# Side-chain replacements in an antibody Fv against a DUF493 protein

The target was a DUF493 domain-containing protein from Acidobacteriota: MTTCPRPEQTFPQRVPFKIIGRGADMDPAAMAALIQTHLGPQPEADRAHGTAAKGAYTSYTFWVTLPHADAEAPLRAALQGLPGVVMQL

The starting antibody Fv was: VH: QVQLVQSGAEVKKPGASVKVSCKASGYTFTDSIINWVRQAPGQGLEWMGWIWIDFNLTWYAQKVQGRVTMTADTSTSTAYMDLRSLRSDDTAVYYCARDKLIGDNSFMDVWGQGTTVTVSS VL: DIVMTQTPLSLSVTPGQPASISCKSSQSVLSSKGKNYLYWYLQKPGQPPQLLIYEASNRFSGVPDRFSGSGSGTDFTLKISRVEAEDVGIYYCMQTGESPETFGQGTKVEIK

The predicted pose of the binder on its target:
């Protein structure tokens, strides 16, 4: 965390959530379900996710629309608790 | 055109360190994985590890675990491999190679020209 | 670690004749999605390796059709239907089904 203030963000805001972990243990349907539970239905264009894999690792990319700044941290915490998740961006 | 250009040859003494650079161009560096592969004189290829650039996530081969650090500088599109506590059997040509990611698979499709590292007393 | 075993380790071929290289893995490299994570590289003298075949049987862009790959699971073959002078070098198989990624020992192909 820096001592410099970050620029103000506007909401609602569409941002990419990149989630990487052990591909054999992760379930992107569970991730989509958490997103819907925390943020409500996402736009139809954003219901799919990107996928990339290397070895035992898989990265998923979900575009999510955050309604306000408070929405991100609880969702990130819930996603981090899913099986196989190692880190998020 | 996708290109990986590596730093020049190095001569080192046992116990020293070497840092090899690999500058990428012609594609989006942060969407990539860079592998490092070495080849001792007259020997086969030995995979050393990879770095998944965007996540700064690394995986190292057991033989070099504890002695190697793989990093990247996204502002210069350059990957680095730092090998410490050098031994004479670390004498090799060191290659960087980009993964082409296709869905649930990846493979090394573009290789750097190689960097010769010689470790001798 | 998956051990990749190539045979033969050296091959001397009359120009225009076929060549065949075997690669056997100590464990299956066939994914649950039906893809073989098996690759063939050629290292020409003084050059870095170049990709020939990906996923056991697919020729990489620009690779001549005299190169073909086959096999599944643990047993793989690279064939060169008519060896040319430019095909000289060391051929490696490699797997990515399990980390660490591993190479075969290499097969040196020479023209006699």
């Amino acid at each position: 965390m820096t001592t410099c203030p970050r620029p103000e963000q506007t909401f609602p805001q569409r941002v990419p959530f990149k989630i990487i972990g052990r591909g054999a243990d992760m379930d992107p349907a569970a991730m989509a379900a958490l997103i819907q539970t925390h943020l409500g239905p996402q736009p139809e264009a954003d219901r799919a996710h990107g996928t990339a894999a290397k070895g035992a690792y898989t990265s998923y990319t979900f575009w999510v629309t955050l309604p306000h700044a408070d929405a991100e941290a609880p969702l990130r915490a819930a996603l981090q608790g899913l099986p196989g998740v190692v880190m998020q961006l | 055109q996708v290109q990986l250009v590596q730093s020049g040859a190095e001569v080192k003494k046992p116990g020293a360190s070497v840092k090899v650079s690999c500058k990428a161009s012609g594609y989006t560096f942060t969407d990539s994985i860079i592998n490092w592969v070495r080849q001792a004189p007259g020997q086969g290829l030995e995979w050393m590890g990879w770095i998944w650039i965007d996540f700064n996530l690394t995986w190292y081969a057991q033989k070099v675990q504890g002695r190697v650090t793989m990093t990247a500088d996204t502002s210069t599109s350059t990957a680095y491999m730092d090998l410490r506590s050098l031994r004479s059997d670390d004498t090799a040509v060191y290659y960087c190679a980009r993964d082409k990611l296709i869905g649930d698979n990846s493979f090394m499709d573009v290789w750097g020209q190689g960097t010769t590292v010689t470790v001798s007393s | 670690d998956i051990v990749m075993t190539q045979t033969p380790l050296s091959l001397s071929v009359t120009p225009g004749q076929p060549a065949s290289i075997s690669c056997k893995s100590s464990q299956s490299v066939l994914s649950s999605k039906g893809k073989n994570y098996l690759y063939w590289y050629l290292q020409k003298p003084g050059q870095p390796p170049q990709l020939l075949i990906y996923e056991a049987s697919n020729r990489f862009s620009g690779v001549p059709d005299r190169f073909s790959g086959s096999g599944s699971g643990t047993d793989f073959t690279l064939k060169i239907s008519r060896v040319e002078a430019e095909d000289v070098g060391i051929y490696y198989c490699m797997q990515t089904g399990e980390s660490p990624e591993t190479f075969g020992q290499g097969t040196k192909v020479e023209i006699k």

The site comprised target strand residues K18 to I20, T51 to K54, Y57 to S59, M87 and L89, together with loop residue G55. Antibody residues are prefixed VH or VL and numbered sequentially along each chain; unprefixed residues belong to the target.

Binding was never measured, and all structures and outcomes were computed predictions. Each mutant was compared with the parent sequence, the best design at that point.

## VH D104I and VL E101Y

With VH D104I and VL E101Y, recognition was predicted to deteriorate sharply. VL E101 in CDR-L3 had formed a salt bridge with K54, while VH D104 in CDR-H3 only grazed T51 and A53. The mutant could not be placed reliably. Losing the charge pair was a plausible cause, although neither replacement was tested alone.

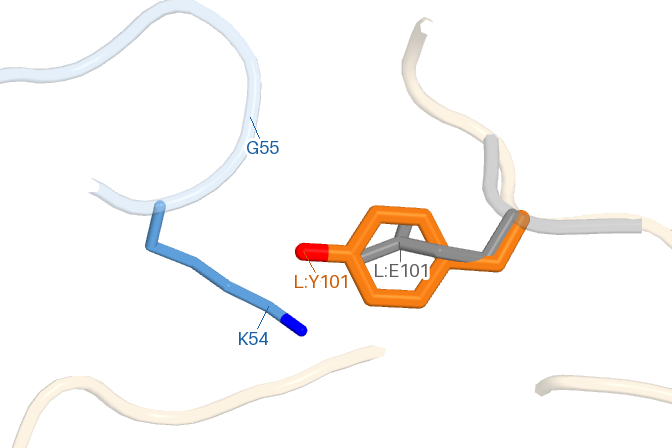
VL E101Y is overlaid on the parent pose near target K54 and G55, with the old side chain gray, the new one orange and target residues blue. Dashes in these pictures mark polar contacts in a single prediction; only those that persist from model to model count as bonds in the text.

## VH I33V

Relative to the parent sequence, VH I33V left the modelled association about the same. Both side chains lay against K54 from CDR-H1, suggesting that isoleucine's extra carbon added little. The parent was kept.

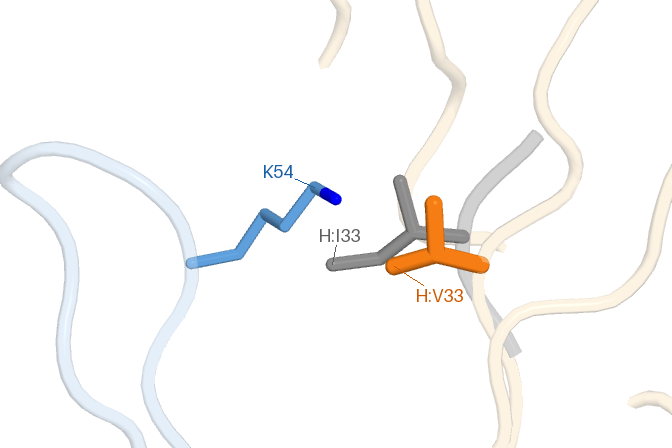
VH I33V is shown beside target K54.

## VH L57N and VL E101R

The mutant carrying VH L57N and VL E101R was predicted to be a much worse binder. VH L57 in CDR-H2 had rested on I20 and Y57, and no dependable pose remained. Asparagine put a polar group at this hydrophobic patch, and arginine set a positive charge opposite K54; either could have been responsible.

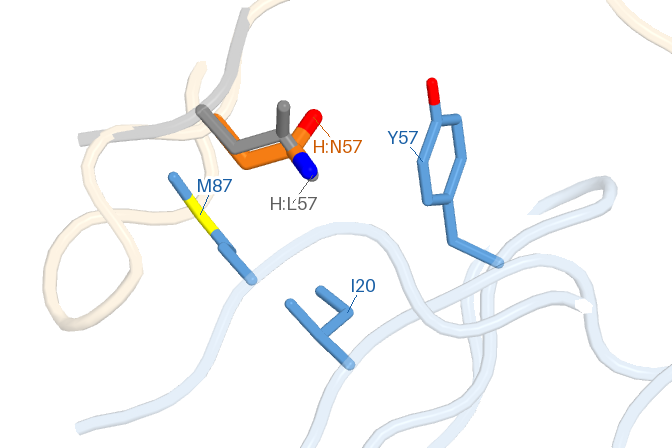
VH L57N is overlaid on the parent pose near target I20, Y57 and M87.

## VH N35Y and VH W52L

With VH N35Y and VH W52L, recognition was expected to decline steeply. VH N35 in CDR-H1 had hydrogen-bonded to K54, and VH W52 in CDR-H2 had covered I20, A52, A53, K54, Y57 and S59. The mutant's placement was uncertain, perhaps because tyrosine crowded the lysine or leucine covered too little surface.

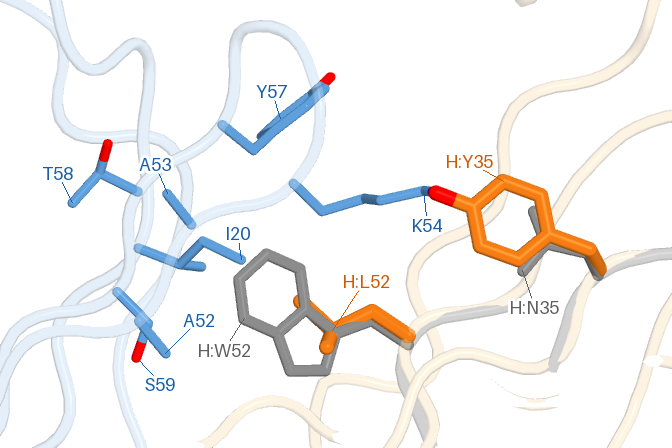
VH W52L and VH N35Y are overlaid on the parent pose near target I20, A52 to K54 and Y57 to S59.

## VH F55W and VH N105S

Compared with the parent sequence, VH F55W with VH N105S greatly weakened the predicted association. VH F55 in CDR-H2 had nestled among K18, I20, S59, M87 and L89, whereas VH N105 in CDR-H3 made no lasting contact. No convincing complex emerged. The indole may have been too large, but an effect on CDR-H3 could not be excluded.

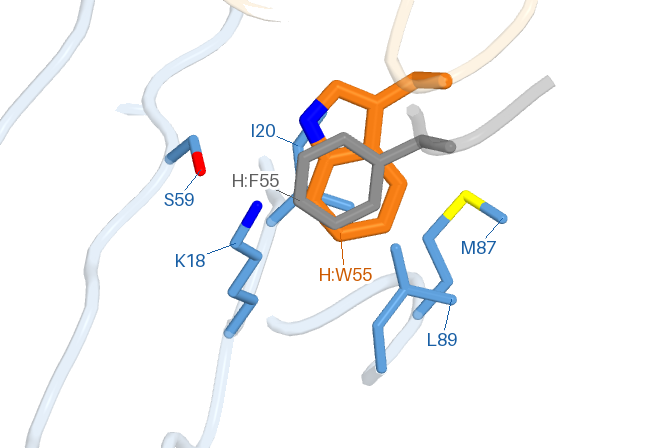
VH F55W is shown with target K18, I20, S59, M87 and L89.

## VL S99I

VL S99I gave what was computed to be a far poorer binder. This CDR-L3 serine had merely brushed G55, yet the mutant had no settled pose. So slight a contact did not explain the loss.

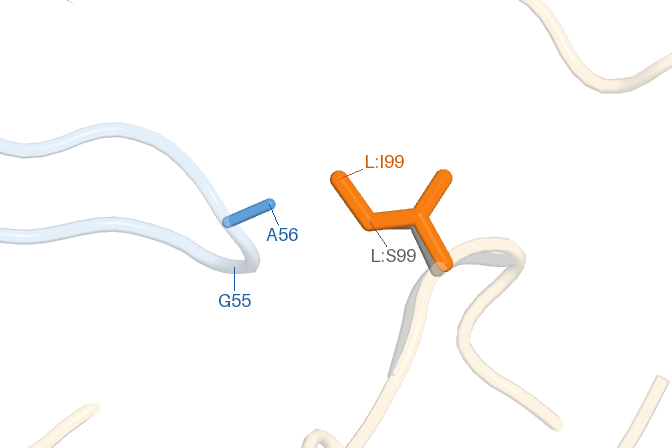
VL S99I is overlaid on the parent pose near target G55 and A56.

## VH D99N

With VH D99N, recognition was predicted to deteriorate. The CDR-H3 aspartate had lain against K54 and formed a salt bridge with it. Asparagine has nearly the same shape but gave no reliable pose, which pointed to the missing charge.

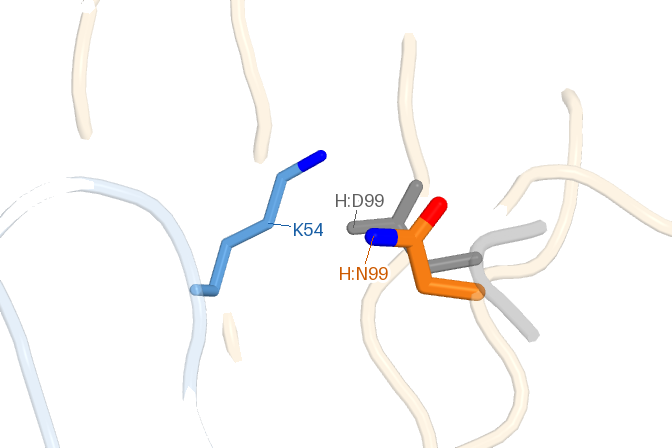
VH D99N is shown beside target K54.

## VH W50D

Relative to the parent sequence, VH W50D weakened the modelled association. The CDR-H2 tryptophan had pressed against K54 and Y57, and the mutant's position was unresolved. Another acid near the lysine apparently could not substitute for a broad aromatic face.

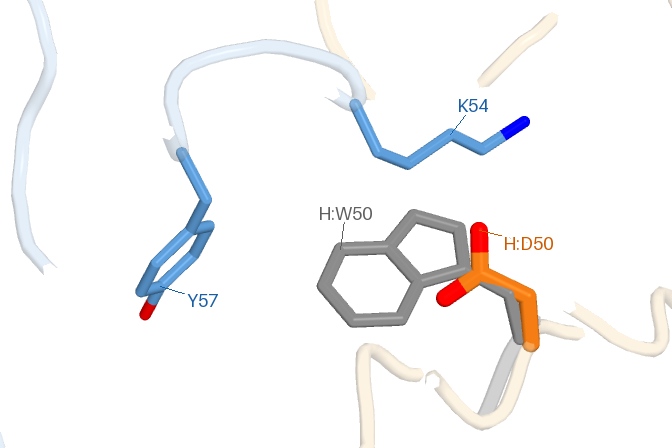
VH W50D is overlaid on the parent pose near target K54 and Y57.

## VH W52F

The VH W52F mutant was expected to bind much less well. The tryptophan's extensive contacts, including I20, K54 and Y57, gave way to an uncertain interface. Aromatic character alone seemed insufficient, probably because a single ring spans less of the strands.

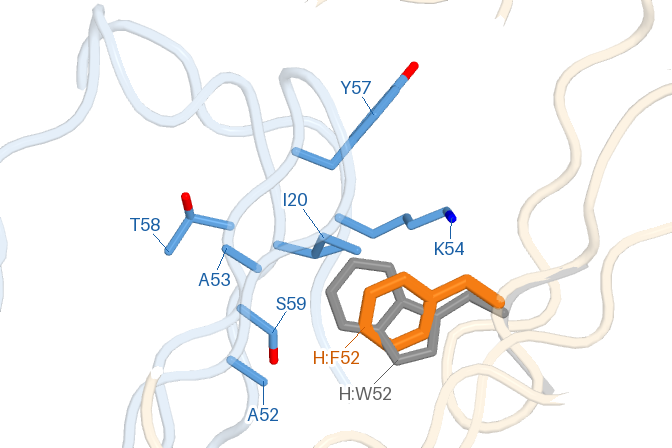
VH W52F is overlaid on the parent pose near target I20, A52 to K54 and Y57 to S59.

## VH W52F and VH N105W

When VH W52F was paired with VH N105W, predicted recognition fell sharply. No trustworthy pose was found. VH W52F alone had sufficed for such a loss, and tryptophan at VH 105, a position without steady target contact, did not compensate.

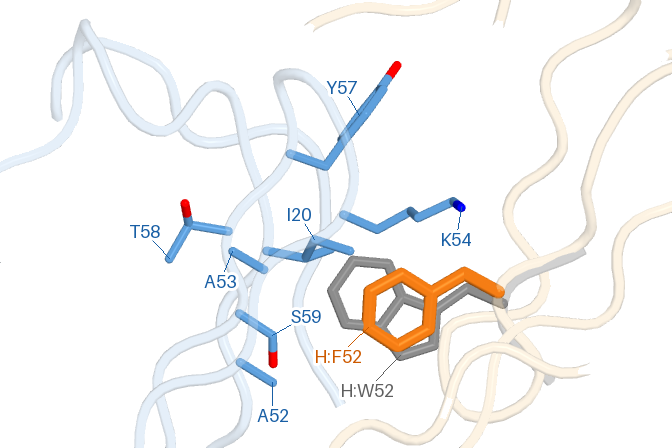
VH W52F from the double mutant is overlaid on the parent pose near target I20, A52 to K54 and Y57 to S59.

## VH L57F

Relative to the parent sequence, VH L57F strengthened the predicted association. Phenylalanine kept the contacts with I20 and Y57 and also reached M87. Nearby, VH W52 gained T58 and VH F55 gained I19, suggesting that the ring filled the hydrophobic patch more completely. This mutant became the parent.

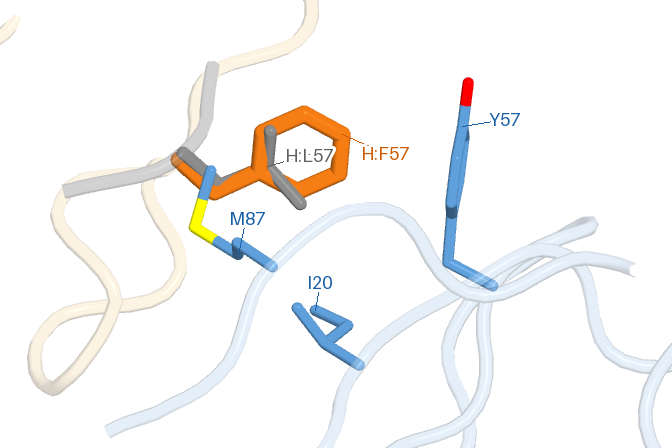
VH L57F is shown with target I20, Y57 and M87.

## VH W52L and VH D99E

The combination of VH W52L and VH D99E was predicted to make a far worse binder. Both original residues had engaged K54, and the mutant could not be positioned with confidence. Leucine probably covered too little of the strands, while glutamate, although still acidic, may have been too long. Their shares could not be separated.

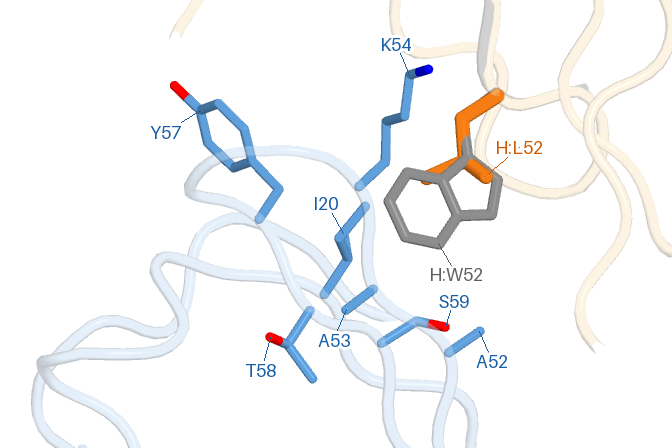
VH W52L is overlaid on the parent pose near target I20, A52 to K54 and Y57 to S59.

## VH S106L

With VH S106L, recognition was expected to improve. The CDR-H3 serine had scarcely reached A53 and K54; leucine lay against both and against A52, and its backbone hydrogen-bonded to that of A53. VH D104 gained contact with T51 and its own backbone bond to A53, while VH G103 lost such a bond and VH W52 lost its A53 contact. The larger nonpolar side chain seemed to reseat the loop along the strand. The replacement was carried forward.

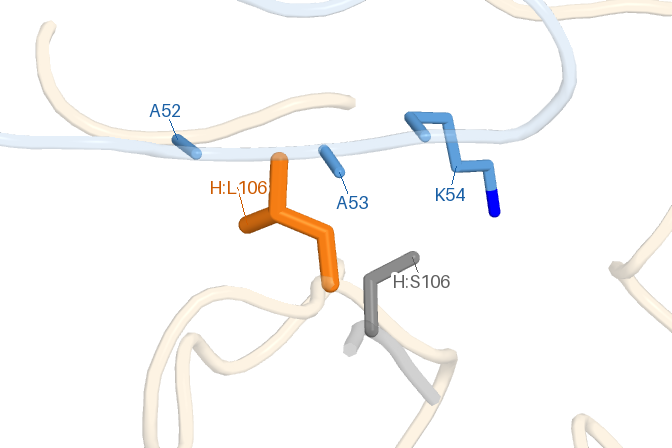
VH S106L is shown with target A52, A53 and K54.

## VH D104Y

Against the new parent sequence, VH D104Y greatly weakened the computed association. The aspartate had contacted T51 and shared a backbone hydrogen bond with A53, whereas tyrosine gave no credible pose. Because that bond does not involve the side chain, the ring may have acted indirectly, by disturbing the loop.

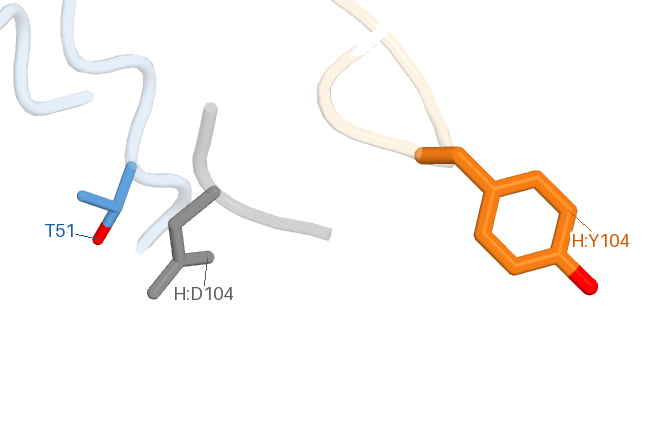
VH D104Y is overlaid on the parent pose near target T51.

## VH W59N and VL S99L

The mutant with VH W59N and VL S99L was predicted to be a better binder. In CDR-H2, VH W59 had rested on Y57, which asparagine only skimmed. The light contact at VL 99 moved from G55 and A56 to Y57, and VH D31 in CDR-H1 gained a salt bridge with K18. That bridge may have helped, but neither replacement could be credited alone, and the contacts did not explain why leucine was accepted where isoleucine had fared badly. Both replacements entered the parent.

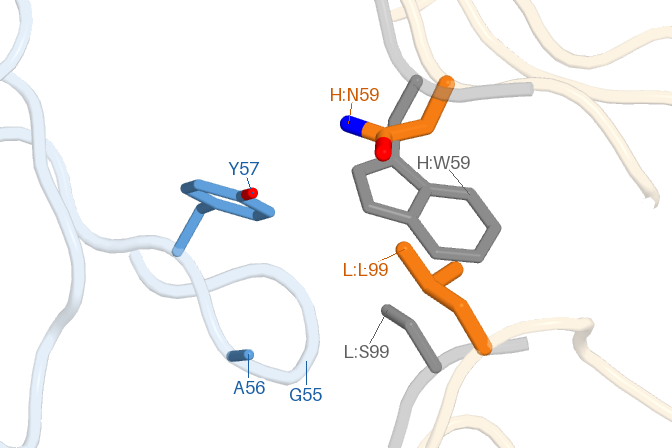
VL S99L and VH W59N are shown with target G55, A56 and Y57.

## VH D99S

With VH D99S, recognition was predicted to deteriorate severely. Serine, short and neutral, could not reproduce the aspartate's salt bridge with K54, which probably accounted for the poorly defined complex.

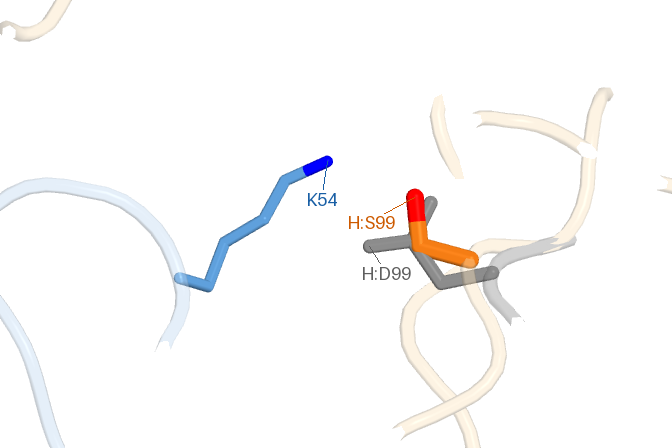
VH D99S is overlaid on the parent pose near target K54.

## VH D99G

Relative to the parent sequence, VH D99G greatly weakened the modelled association. Glycine removed both the charge and the surface presented to K54, and no secure pose remained, again suggesting a need for the carboxylate.

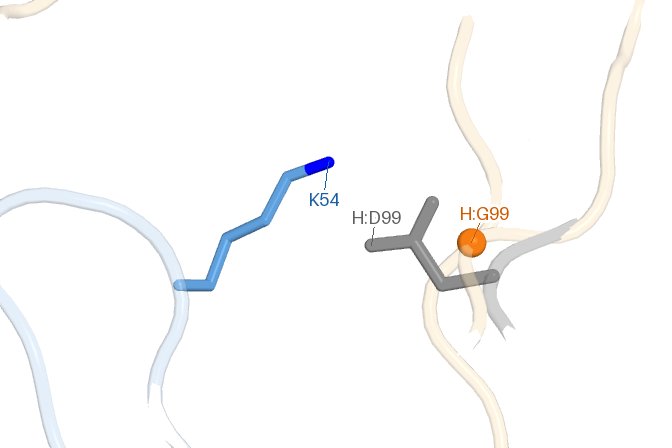
VH D99G is overlaid on the parent pose near target K54.

## The resulting design

The best design combined VH L57F, VH W59N, VH S106L and VL S99L. Its interface was modelled with confidence, and it was predicted to be far better than the start.

Its sequence was: VH: QVQLVQSGAEVKKPGASVKVSCKASGYTFTDSIINWVRQAPGQGLEWMGWIWIDFNFTNYAQKVQGRVTMTADTSTSTAYMDLRSLRSDDTAVYYCARDKLIGDNLFMDVWGQGTTVTVSS VL: DIVMTQTPLSLSVTPGQPASISCKSSQSVLSSKGKNYLYWYLQKPGQPPQLLIYEASNRFSGVPDRFSGSGSGTDFTLKISRVEAEDVGIYYCMQTGELPETFGQGTKVEIK

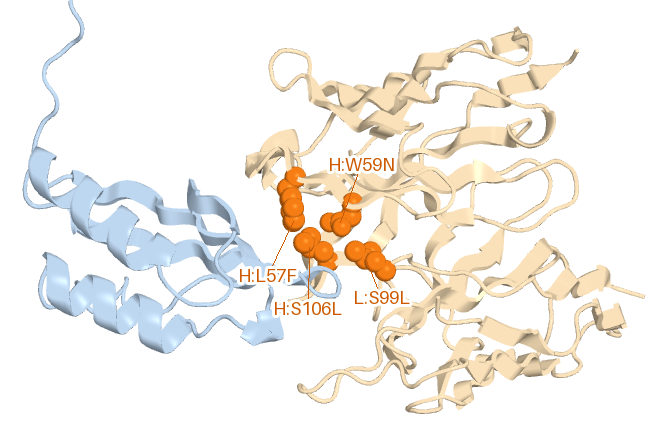
The whole final complex is shown with the target pale blue, the antibody pale orange and the side chains differing from the start as orange spheres.

## What the target asked of a binder

The predictions favored surrounding target K54 with acids at VH D99 and VL E101, a hydrogen-bonding VH N35, and tryptophans at VH 50 and VH 52. Isoleucine or valine served at VH 33. The hydrophobic patch around I20 and M87 suited phenylalanines at VH 55 and VH 57, while VH D31 and VH D54 paired with K18. Along T51 to K54, leucine at VH 106 was favored, accompanied by backbone bonds from CDR-H3 to A53.

The predictions disfavored a neutral residue at VH 99, a smaller side chain at VH 52, aspartate at VH 50, tyrosine at VH 104 and isoleucine at VL 99. They also supported keeping VH N35, VH F55 and VL E101, though less firmly, since these were replaced only in double mutants.